# Editing an antibody Fv against a clostridial nucleotidyltransferase domain protein

Target, a polymerase beta nucleotidyltransferase domain-containing protein from Clostridia: MKRGGKIIKDDITFALRRYFAKKENVPFAYLFGSYAREKQKESSDIDIAVYLSGTPQDEFFKCKLEFKTELEEIFKKPVDVVIMNSAPPLLNHEIFKDGVLIKNADPSLLSDFRRKNFYFYLDQMYIINTYLKSTKEKIREKLR

Starting antibody Fv: VH: EVTLKESGPALVKPTQTLTLTCTFSGFPLSTMDIYLGWIRQPPGKALEWLANINYEDRKHYNPSLKNRLTISKDTSKNQVVLTMTNMDPVDTATYYCARSDYFAVDVWGQGTMVTVSS VL: DIQMTQSPSSLSASVGDRVTITCLASEDLHDALAWYQQKPGKAPKLLIYAADDLQSGVPSRFSGSGSGTDYTLTISSLQPEDFATYYCQQIFLVTLTFGGGTKVEIK

Backbone model:
Amino acid sequence: MKRGGKIIKDDITFALRRYFAKKENVPFAYLFGSYAREKQKESSDIDIAVYLSGTPQDEFFKCKLEFKTELEEIFKKPVDVVIMNSAPPLLNHEIFKDGVLIKNADPSLLSDFRRKNFYFYLDQMYIINTYLKSTKEKIREKLR
Amino acid sequence: EVTLKESGPALVKPTQTLTLTCTFSGFPLSTMDIYLGWIRQPPGKALEWLANINYEDRKHYNPSLKNRLTISKDTSKNQVVLTMTNMDPVDTATYYCARSDYFAVDVWGQGTMVTVSS
Amino acid sequence: DIQMTQSPSSLSASVGDRVTITCLASEDLHDALAWYQQKPGKAPKLLIYAADDLQSGVPSRFSGSGSGTDYTLTISSLQPEDFATYYCQQIFLVTLTFGGGTKVEIK
């Protein structure tokens, strides 16, 4: 999808919203990364985050590959698909902060997942900050 | 019932700015699947898309007319407004307000005829 | 921009005839194509979306087919109320483009 060699974010979001409108196993999805921030280069991948409902976890990889293949045919560009159900909390936090919502068929499910992910995100930040503090104290003790 | 109603002047002089208002009812402009916009048709000629706007205030314009068009919305009044600068007799047309989703333009206003002449 | 070439620009037909109208796009539309009917003095009316899905309330004698860059509207048995102008329209991009129209006239 190109206009004079430039891919426009709004055409991407329009096509993604059409694509996922009929995907009943996807209650919500996001465009993220450089295209969502409008900082893409011609070589940039299109980054898409998808939440799956009613799909067993051992089917996640198959779903990911199907979305990737179909969307790469539409956009004629590399597409990266993240399954939000199993993505790191830090990555999901970034998606919620900077991403563009492209489907929301179950607002209460999205709200619950955002809240749960935020708890995990804070827990990770606490662990990271505690480790950095401990490392800083060990360096100070060594220099005494 | 979903309706779209265009309002504005029937006659505009060359070089003047046209302002058209579309008043919509029966639905809110609050979901990602709804775009409101404008399509015109010169007498006896084909349909020409002009602009659209969605609930996020994302605006899109016909590239050949981009420098002359501005679309805006006032959701408190259920209105979408098109301005078109530097009107010329070739801009004489019926102007339609239109609602689309991801698949088609599914609702059309009745249209308003705008004549551009001295 | 996606260019839409619609043919024929006009045709004459009799009631009961099978009518076909074609639409060619400069790029693959991935079935993001709609068909409209317009009668004189009236706004267009949606007939078909997503290349082959019939809009609610539209008679089954209308059908859409095609894929990629080539699409067709078919009226299986033309009725008196079907004498109108027909437009195709791409909706693959958020900036929409219409075909030039096909006027179907009584023979």
């Amino acid at each position: 999808m190109k206009r004079g060699g430039k891919i426009i974010k709004d055409d991407i979001t329009f096509a993604l919203r059409r694509y996922f409108a009929k995907k009943e196993n996807v209650p919500f999805a996001y465009l993220f990364g450089s295209y969502a921030r409008e900082k893409q280069k011609e070589s940039s991948d299109i980054d898409i985050a998808v939440y799956l409902s009613g799909t067993p976890q051992d089917e996640f990889f198959k779903c990911k590959l199907e979305f990737k293949t179909e969307l790469e045919e539409i956009f004629k560009k590399p597409v990266d698909v993240v399954i939000m159900n199993s993505a790191p909390p830090l990555l999901n936090h970034e998606i919620f902060k900077d991403g563009v919502l492209i489907k929301n068929a179950d607002p209460s499910l999205l709200s619950d997942f955002r809240r749960k992910n935020f708890y995990f995100y804070l827990d990770q930040m606490y662990i990271i900050n505690t480790y950095l503090k401990s490392t800083k104290e060990k360096i100070r003790e060594k220099l005494r | 019932e979903v309706t779209l109603k265009e309002s504005g002047p029937a006659l505009v002089k060359p070089t003047q700015t046209l302002t058209l208002t579309c008043t919509f009812s029966g639905f809110p402009l609050s979901t990602m699947d709804i775009y409101l916009g404008w399509i015109r048709q010169p007498p006896g000629k084909a349909l020409e898309w002009l602009a659209n706007i969605n609930y996020e205030d994302r605006k899109h314009y016909n590239p050949s007319l981009k420098n002359r068009l501005t679309i805006s919305k006032d959701t408190s009044k259920n209105q979408v407004v098109l301005t078109m600068t530097n009107m010329d007799p070739v801009d004489t047309a019926t102007y339609y307000c239109a609602r689309s989703d991801y698949f088609a333009v599914d609702v059309w206003g009745q249209g308003t005829m705008v004549t551009v002449s001295s | 921009d996606i260019q839409m070439t619609q043919s024929p620009s006009s045709l004459s037909a009799s009631v009961g005839d099978r009518v076909t109208i074609t639409c060619l796009a400069s790029e693959d539309l991935h079935d993001a194509l709609a068909w409209y009917q317009q009668k004189p003095g009236k706004a267009p009316k949606l007939l078909i979306y997503a290349a082959d899905d019939l809009q609610s309330g539209v008679p089954s004698r209308f059908s859409g087919s095609g894929s990629g860059t080539d699409y067709t509207l078919t009226i299986s048995s033309l009725q008196p109320e079907d004498f109108a102008t027909y437009y195709c329209q791409q909706i693959f991009l958020v900036t929409l483009t219409f075909g030039g129209g096909t006027k179907v006239e009584i023979k």

Binder residues are marked VH or VL and numbered sequentially along each chain, not by an antibody scheme. Unmarked residues belong to the target.

The site centres on a helical surface carrying acidic D10 and D11, aromatic F14, and basic R17, R18 and K22. Around it lie M1, R3, E73, I74 and a strand including L101 to K103. All structures and binding outcomes here are computed predictions, and none comes from an experiment.

## VL L93H

What happens when histidine replaces this CDR-L3 leucine?

Result: VL L93H is predicted to diminish binding greatly. The leucine rests against M1 and D11, and a more polar ring may suit that spot poorly. The variant cannot be placed reliably, so its contacts are unknown. The starting design remains the incumbent, the best so far.

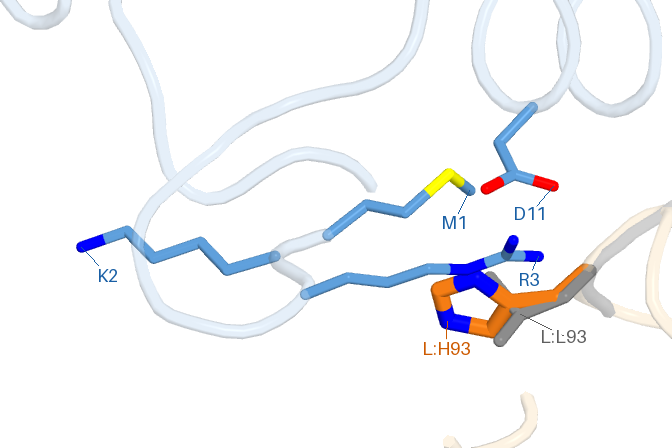
VL L93H is overlaid on the earlier pose near M1, R3 and D11, with the old side chain gray, the new one orange and target residues blue. Here and below, any dashes link polar atoms that lie close in one sampled model; some don't hold up in repeat predictions, and the text doesn't count them.

## VH Y102F and VL H30V

What follows from removing a CDR-H3 hydroxyl and putting valine in CDR-L1?

Result: With VH Y102F and VL H30V, computed binding is essentially unchanged, and the incumbent stays. Phenylalanine keeps the tyrosine's packing against F14, R17 and R18 and its backbone hydrogen bond to R18, suggesting the hydroxyl is dispensable. Valine retains the histidine's contact with I74 but not E73, and VL T95 stops packing against R3.

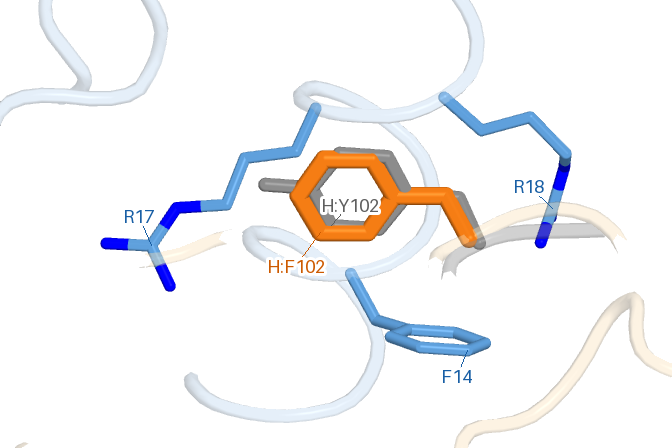
VH Y102F is shown with F14, R17 and R18.

## VL I91Q

How does polar glutamine fare in place of this CDR-L3 isoleucine?

Result: Predicted affinity increases with VL I91Q, which joins the incumbent. Both residues lie against F14 and make a backbone hydrogen bond to R18, while VH Y102 loses its own bond to R18. These contacts do not explain the gain.

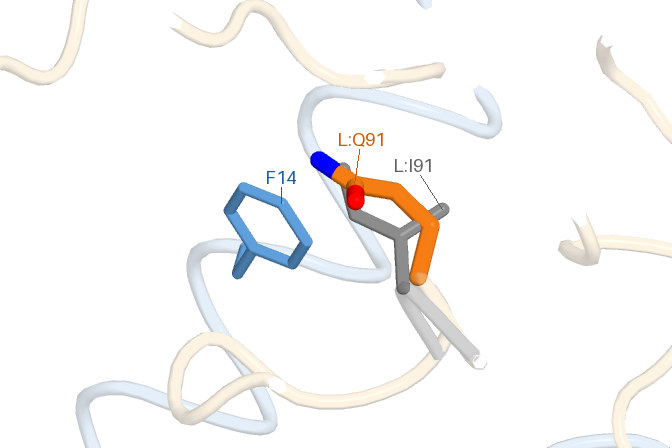
VL I91Q is shown beside F14.

## VH F103M and VL F92R

What if phenylalanines in CDR-H3 and CDR-L3 become methionine and arginine?

Result: VH F103M with VL F92R is far inferior by the score, and both are dropped. In the incumbent, VH F103 covers R18 and K22, while VL F92 touches M1 and I74 and bonds to R18 through its backbone. The variant has no dependable pose. Lost aromatic packing or added positive charge near R18 could be responsible, but the edits cannot be separated.

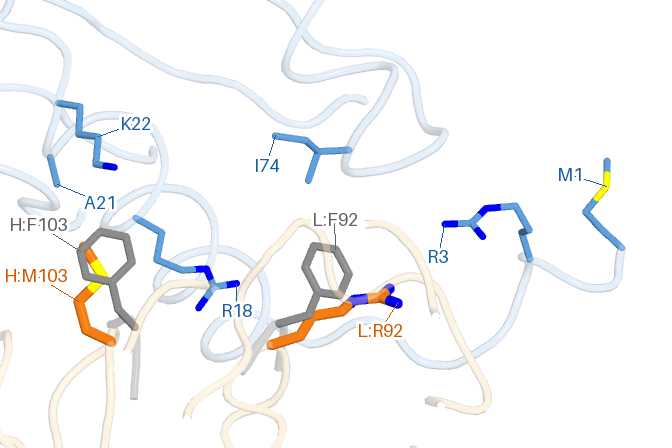
VL F92R and VH F103M appear with M1, R18, K22 and I74.

## VL A32K

What does lysine do in place of this CDR-L1 alanine?

Result: Computed binding goes down sharply with VL A32K, so alanine stays. It sits against R18, where a long, positive side chain would plausibly bring crowding and repulsion. No trustworthy pose is available to check this.

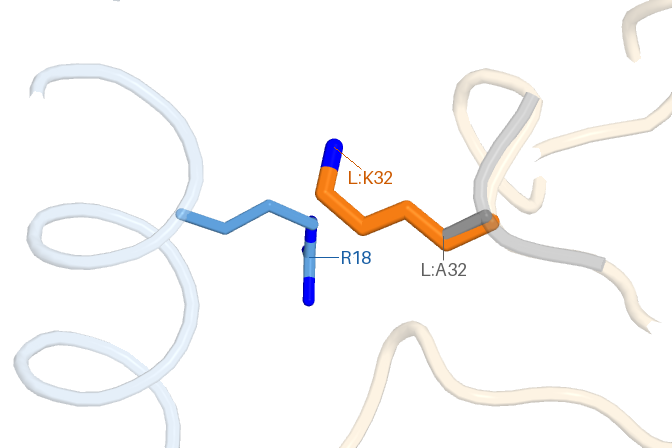
VL A32K is overlaid on the earlier pose beside R18.

## VH Y55F

Does removing this CDR-H2 hydroxyl matter?

Result: VH Y55F is predicted to boost binding and is carried forward alongside VL I91Q. Neither ring touches the target consistently, so direct contacts offer no explanation.

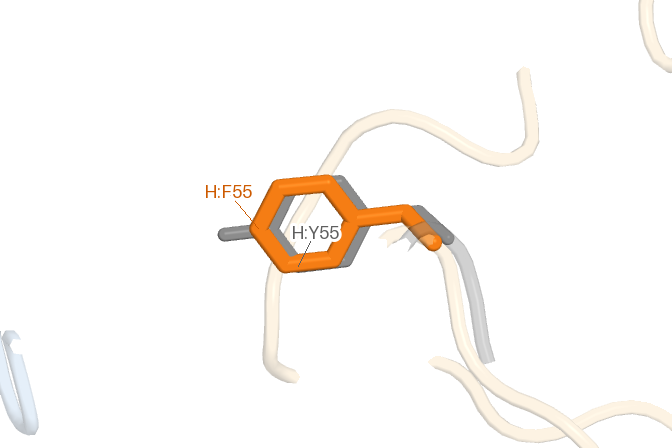
VH Y55F is shown with no target residue near enough to draw.

## VH Y102R

How does arginine compare with tyrosine in CDR-H3?

Result: Predicted affinity decreases steeply with VH Y102R, and the incumbent holds. Arginine still lies along R17 and R18, reaches A21 and hydrogen bonds to the R17 backbone, but it gives up F14. Elsewhere, VL L96 picks up F14, while VL H30 loses E73 and VL V94 loses D10. A positive charge beside two target arginines probably costs more than the new bond returns.

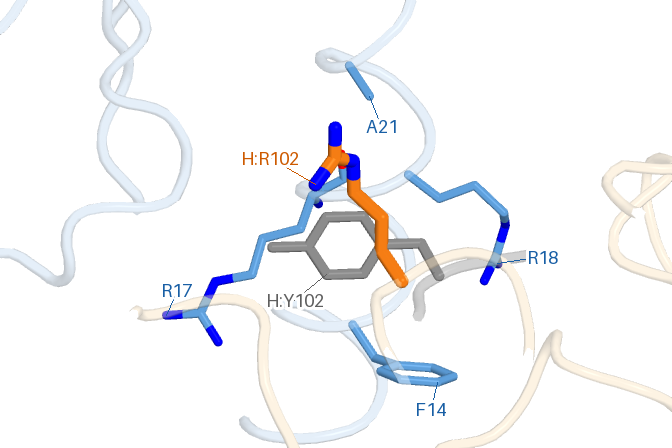
VH Y102R is shown among F14, R17, R18 and A21.

## VL D53L

What if this CDR-L2 aspartate becomes leucine?

Result: VL D53L is much inferior by the score and is set aside. The aspartate only grazes K22 in the incumbent, although the two form a salt bridge in the starting design. Leucine yields no reliable pose. Lost charge attraction may contribute, but so light a contact hardly explains the size of the drop.

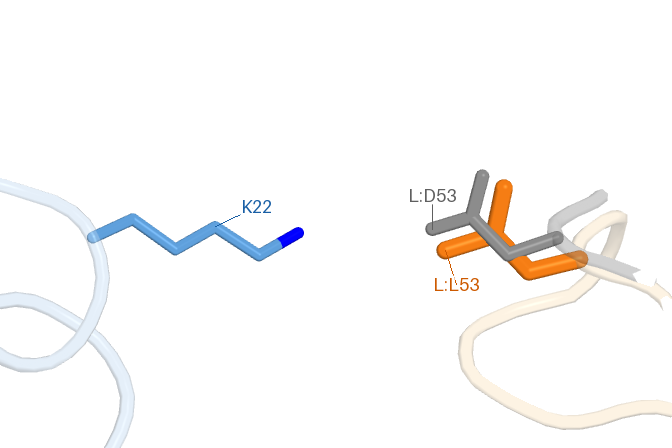
VL D53L is shown near K22.

## VH Y102V and VH V105I

What comes of shrinking one CDR-H3 side chain and enlarging another?

Result: Computed binding goes up with VH Y102V and VH V105I, and both enter the incumbent. VH V102 keeps the packing against F14, R17 and R18 and restores the backbone hydrogen bond to R18. VH M32 gains a backbone hydrogen bond to R17, and VL L96 meets F14. VH position 105 has no lasting target contact before or after. The smaller residue at VH 102 may let the loops settle closer, though neither edit is tested alone.

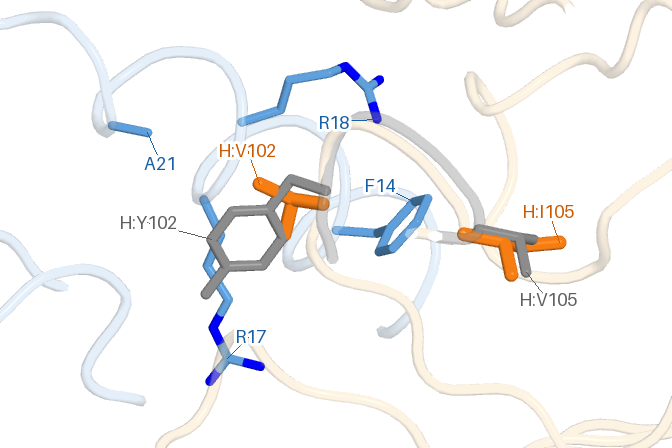
VH Y102V and VH V105I appear with F14, R17, R18 and A21.

## VL H30G and VL L93H

How does glycine in CDR-L1 combine with histidine in CDR-L3?

Result: Together, VL H30G and VL L93H are predicted to diminish binding severely, and neither is kept. Glycine gives up the contacts with E73 and I74. VL H93 touches and hydrogen bonds to D11 but lacks the leucine's packing against M1 and R3. VL T95 also releases R3, and VL F92 loses its backbone bond to R18. Since VL L93H alone causes a large drop, glycine's share is unclear.

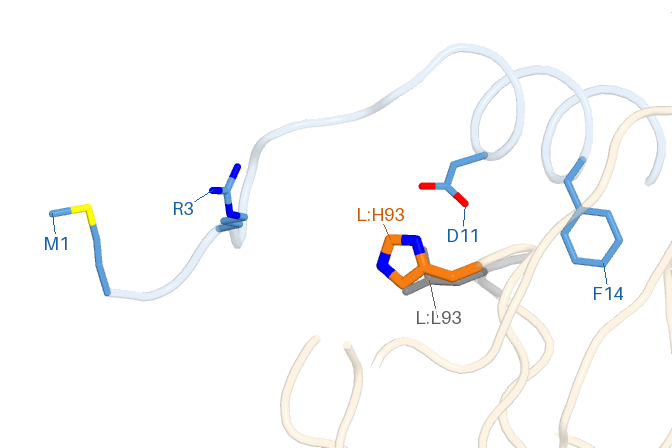
VL L93H is shown with M1, R3, D11 and F14.

## VH L36V

Does shortening this CDR-H1 leucine have an effect?

Result: VH L36V leaves predicted affinity about level and is not adopted. Neither side chain makes a persistent contact with the target.

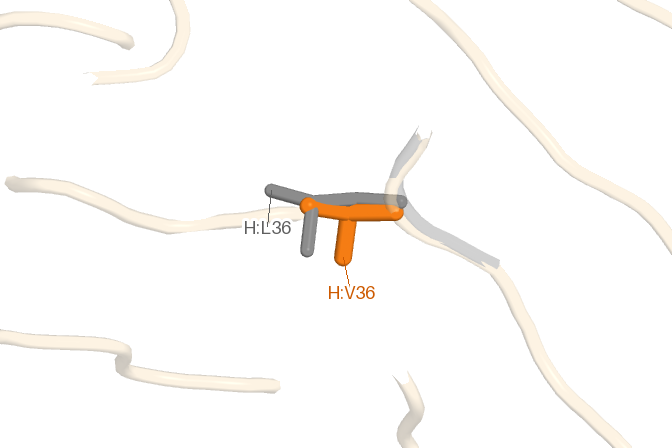
VH L36V is shown with no target residue within drawing range.

## VL F92H

What happens when this CDR-L3 phenyl ring becomes an imidazole?

Result: Predicted affinity decreases with VL F92H, so phenylalanine stays. The backbone hydrogen bond to R18 survives, but packing against M1 and I74 disappears. Those hydrophobic residues seem to prefer the larger, nonpolar ring.

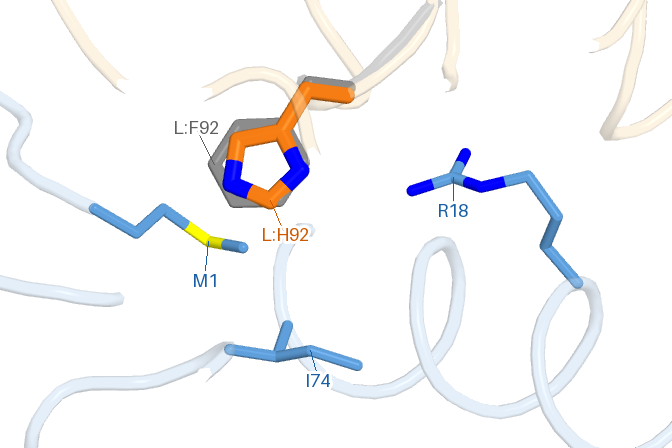
VL F92H is shown with M1, R18 and I74.

## VH H60R

How does arginine fare in place of this CDR-H2 histidine?

Result: Computed binding goes down a long way with VH H60R, leaving the incumbent in place. Histidine nestles against D10 and hydrogen bonds to it, whereas arginine forms a salt bridge with D11 instead. VL F92 also loses M1, and VL L96 loses F14. The close fit at D10 appears to matter more than a new charge pair.

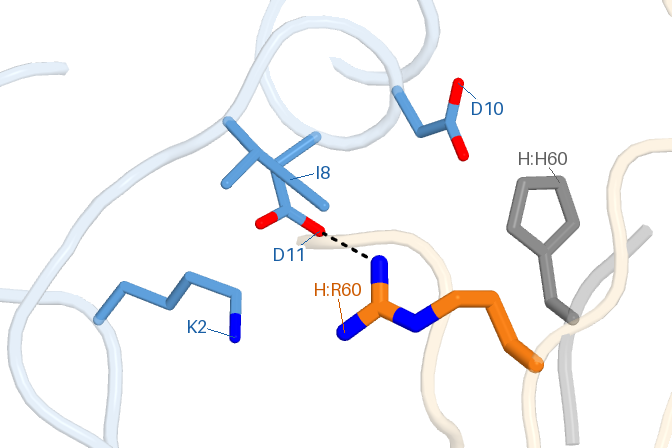
VH H60R appears with K2, I8, D10 and D11.

## VL H30D

What does an acid do at this CDR-L1 position?

Result: VL H30D is inferior by the score and is not kept. Aspartate holds the contact with I74 but loses E73. VL D28 gains a salt bridge with K76, while VL F92 loses M1 and VL T95 lets go of R3. Valine also loses E73, with no net penalty in its paired variant, so negative charge near E73 is a likelier cause than that missing contact.

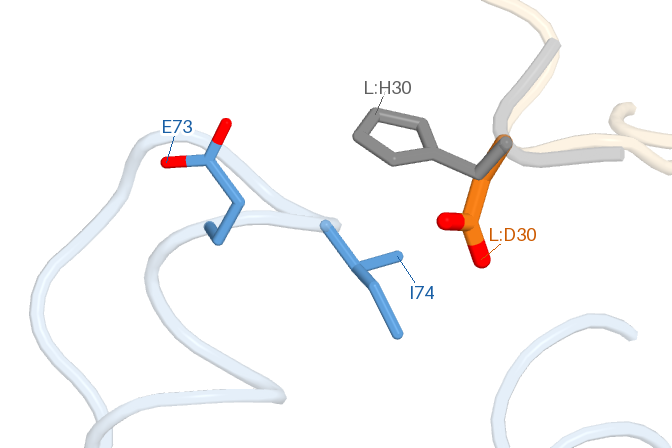
VL H30D is shown beside E73 and I74.

## VH V102D and VL V94F

What if valines in CDR-H3 and CDR-L3 become aspartate and phenylalanine?

Result: VH V102D with VL V94F is predicted to diminish binding greatly, and the incumbent stands. VH V102 lies against F14, R17 and R18, while VL V94 touches D10 and F14 and bonds to D11 through its backbone. The variant cannot be positioned with confidence. Burying a charge beside F14 or crowding in a ring could each account for the loss.

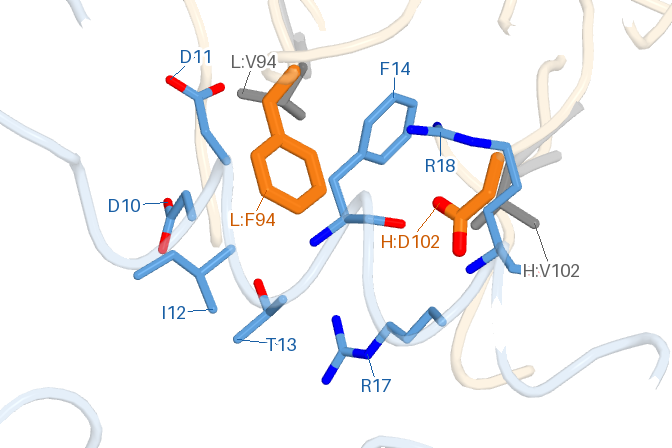
VH V102D and VL V94F are overlaid on the earlier pose near D10, D11, F14, R17 and R18.

## The final design

The best design carries VH Y55F, VH Y102V, VH V105I and VL I91Q. It is far superior to the start by the score, and its interface is predicted with confidence.

Final sequence: VH: EVTLKESGPALVKPTQTLTLTCTFSGFPLSTMDIYLGWIRQPPGKALEWLANINFEDRKHYNPSLKNRLTISKDTSKNQVVLTMTNMDPVDTATYYCARSDVFAIDVWGQGTMVTVSS VL: DIQMTQSPSSLSASVGDRVTITCLASEDLHDALAWYQQKPGKAPKLLIYAADDLQSGVPSRFSGSGSGTDYTLTISSLQPEDFATYYCQQQFLVTLTFGGGTKVEIK

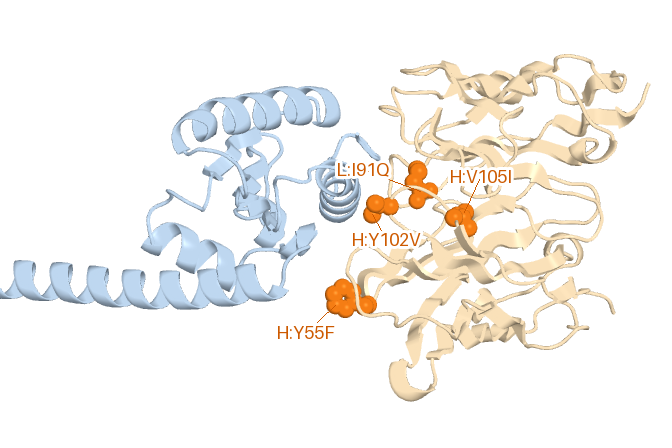
The whole final complex shows the target in pale blue, the binder in pale orange and the side chains that differ from the start as orange spheres.

## What this target wants from a binder

The predictions favor uncharged side chains around F14, supplied by VH Y35, VH V102, VL Q91, VL V94 and VL L96. Backbone hydrogen bonds from VH V102, VL Q91 and VL F92 hold R18, with small VL A32 alongside. Hydrophobic residues suit the flanks: VL F92 and VL L93 over M1, VH F103 along R18, A21 and K22, and VH M32 against the strand. Phenylalanine is also favored at VH 55, for reasons the contacts do not reveal.

The modelled polar pairings to preserve are VH H60 and VH R58 with D10, VH E56 with R17, VL D53 with K22, and VL T95 with R3.

The predictions disfavor positive charge beside R17 and R18, an acid facing E73, and histidine in place of the hydrophobic residues over M1. Here, a new hydrogen bond or salt bridge does not raise predicted affinity when it comes at the cost of established packing.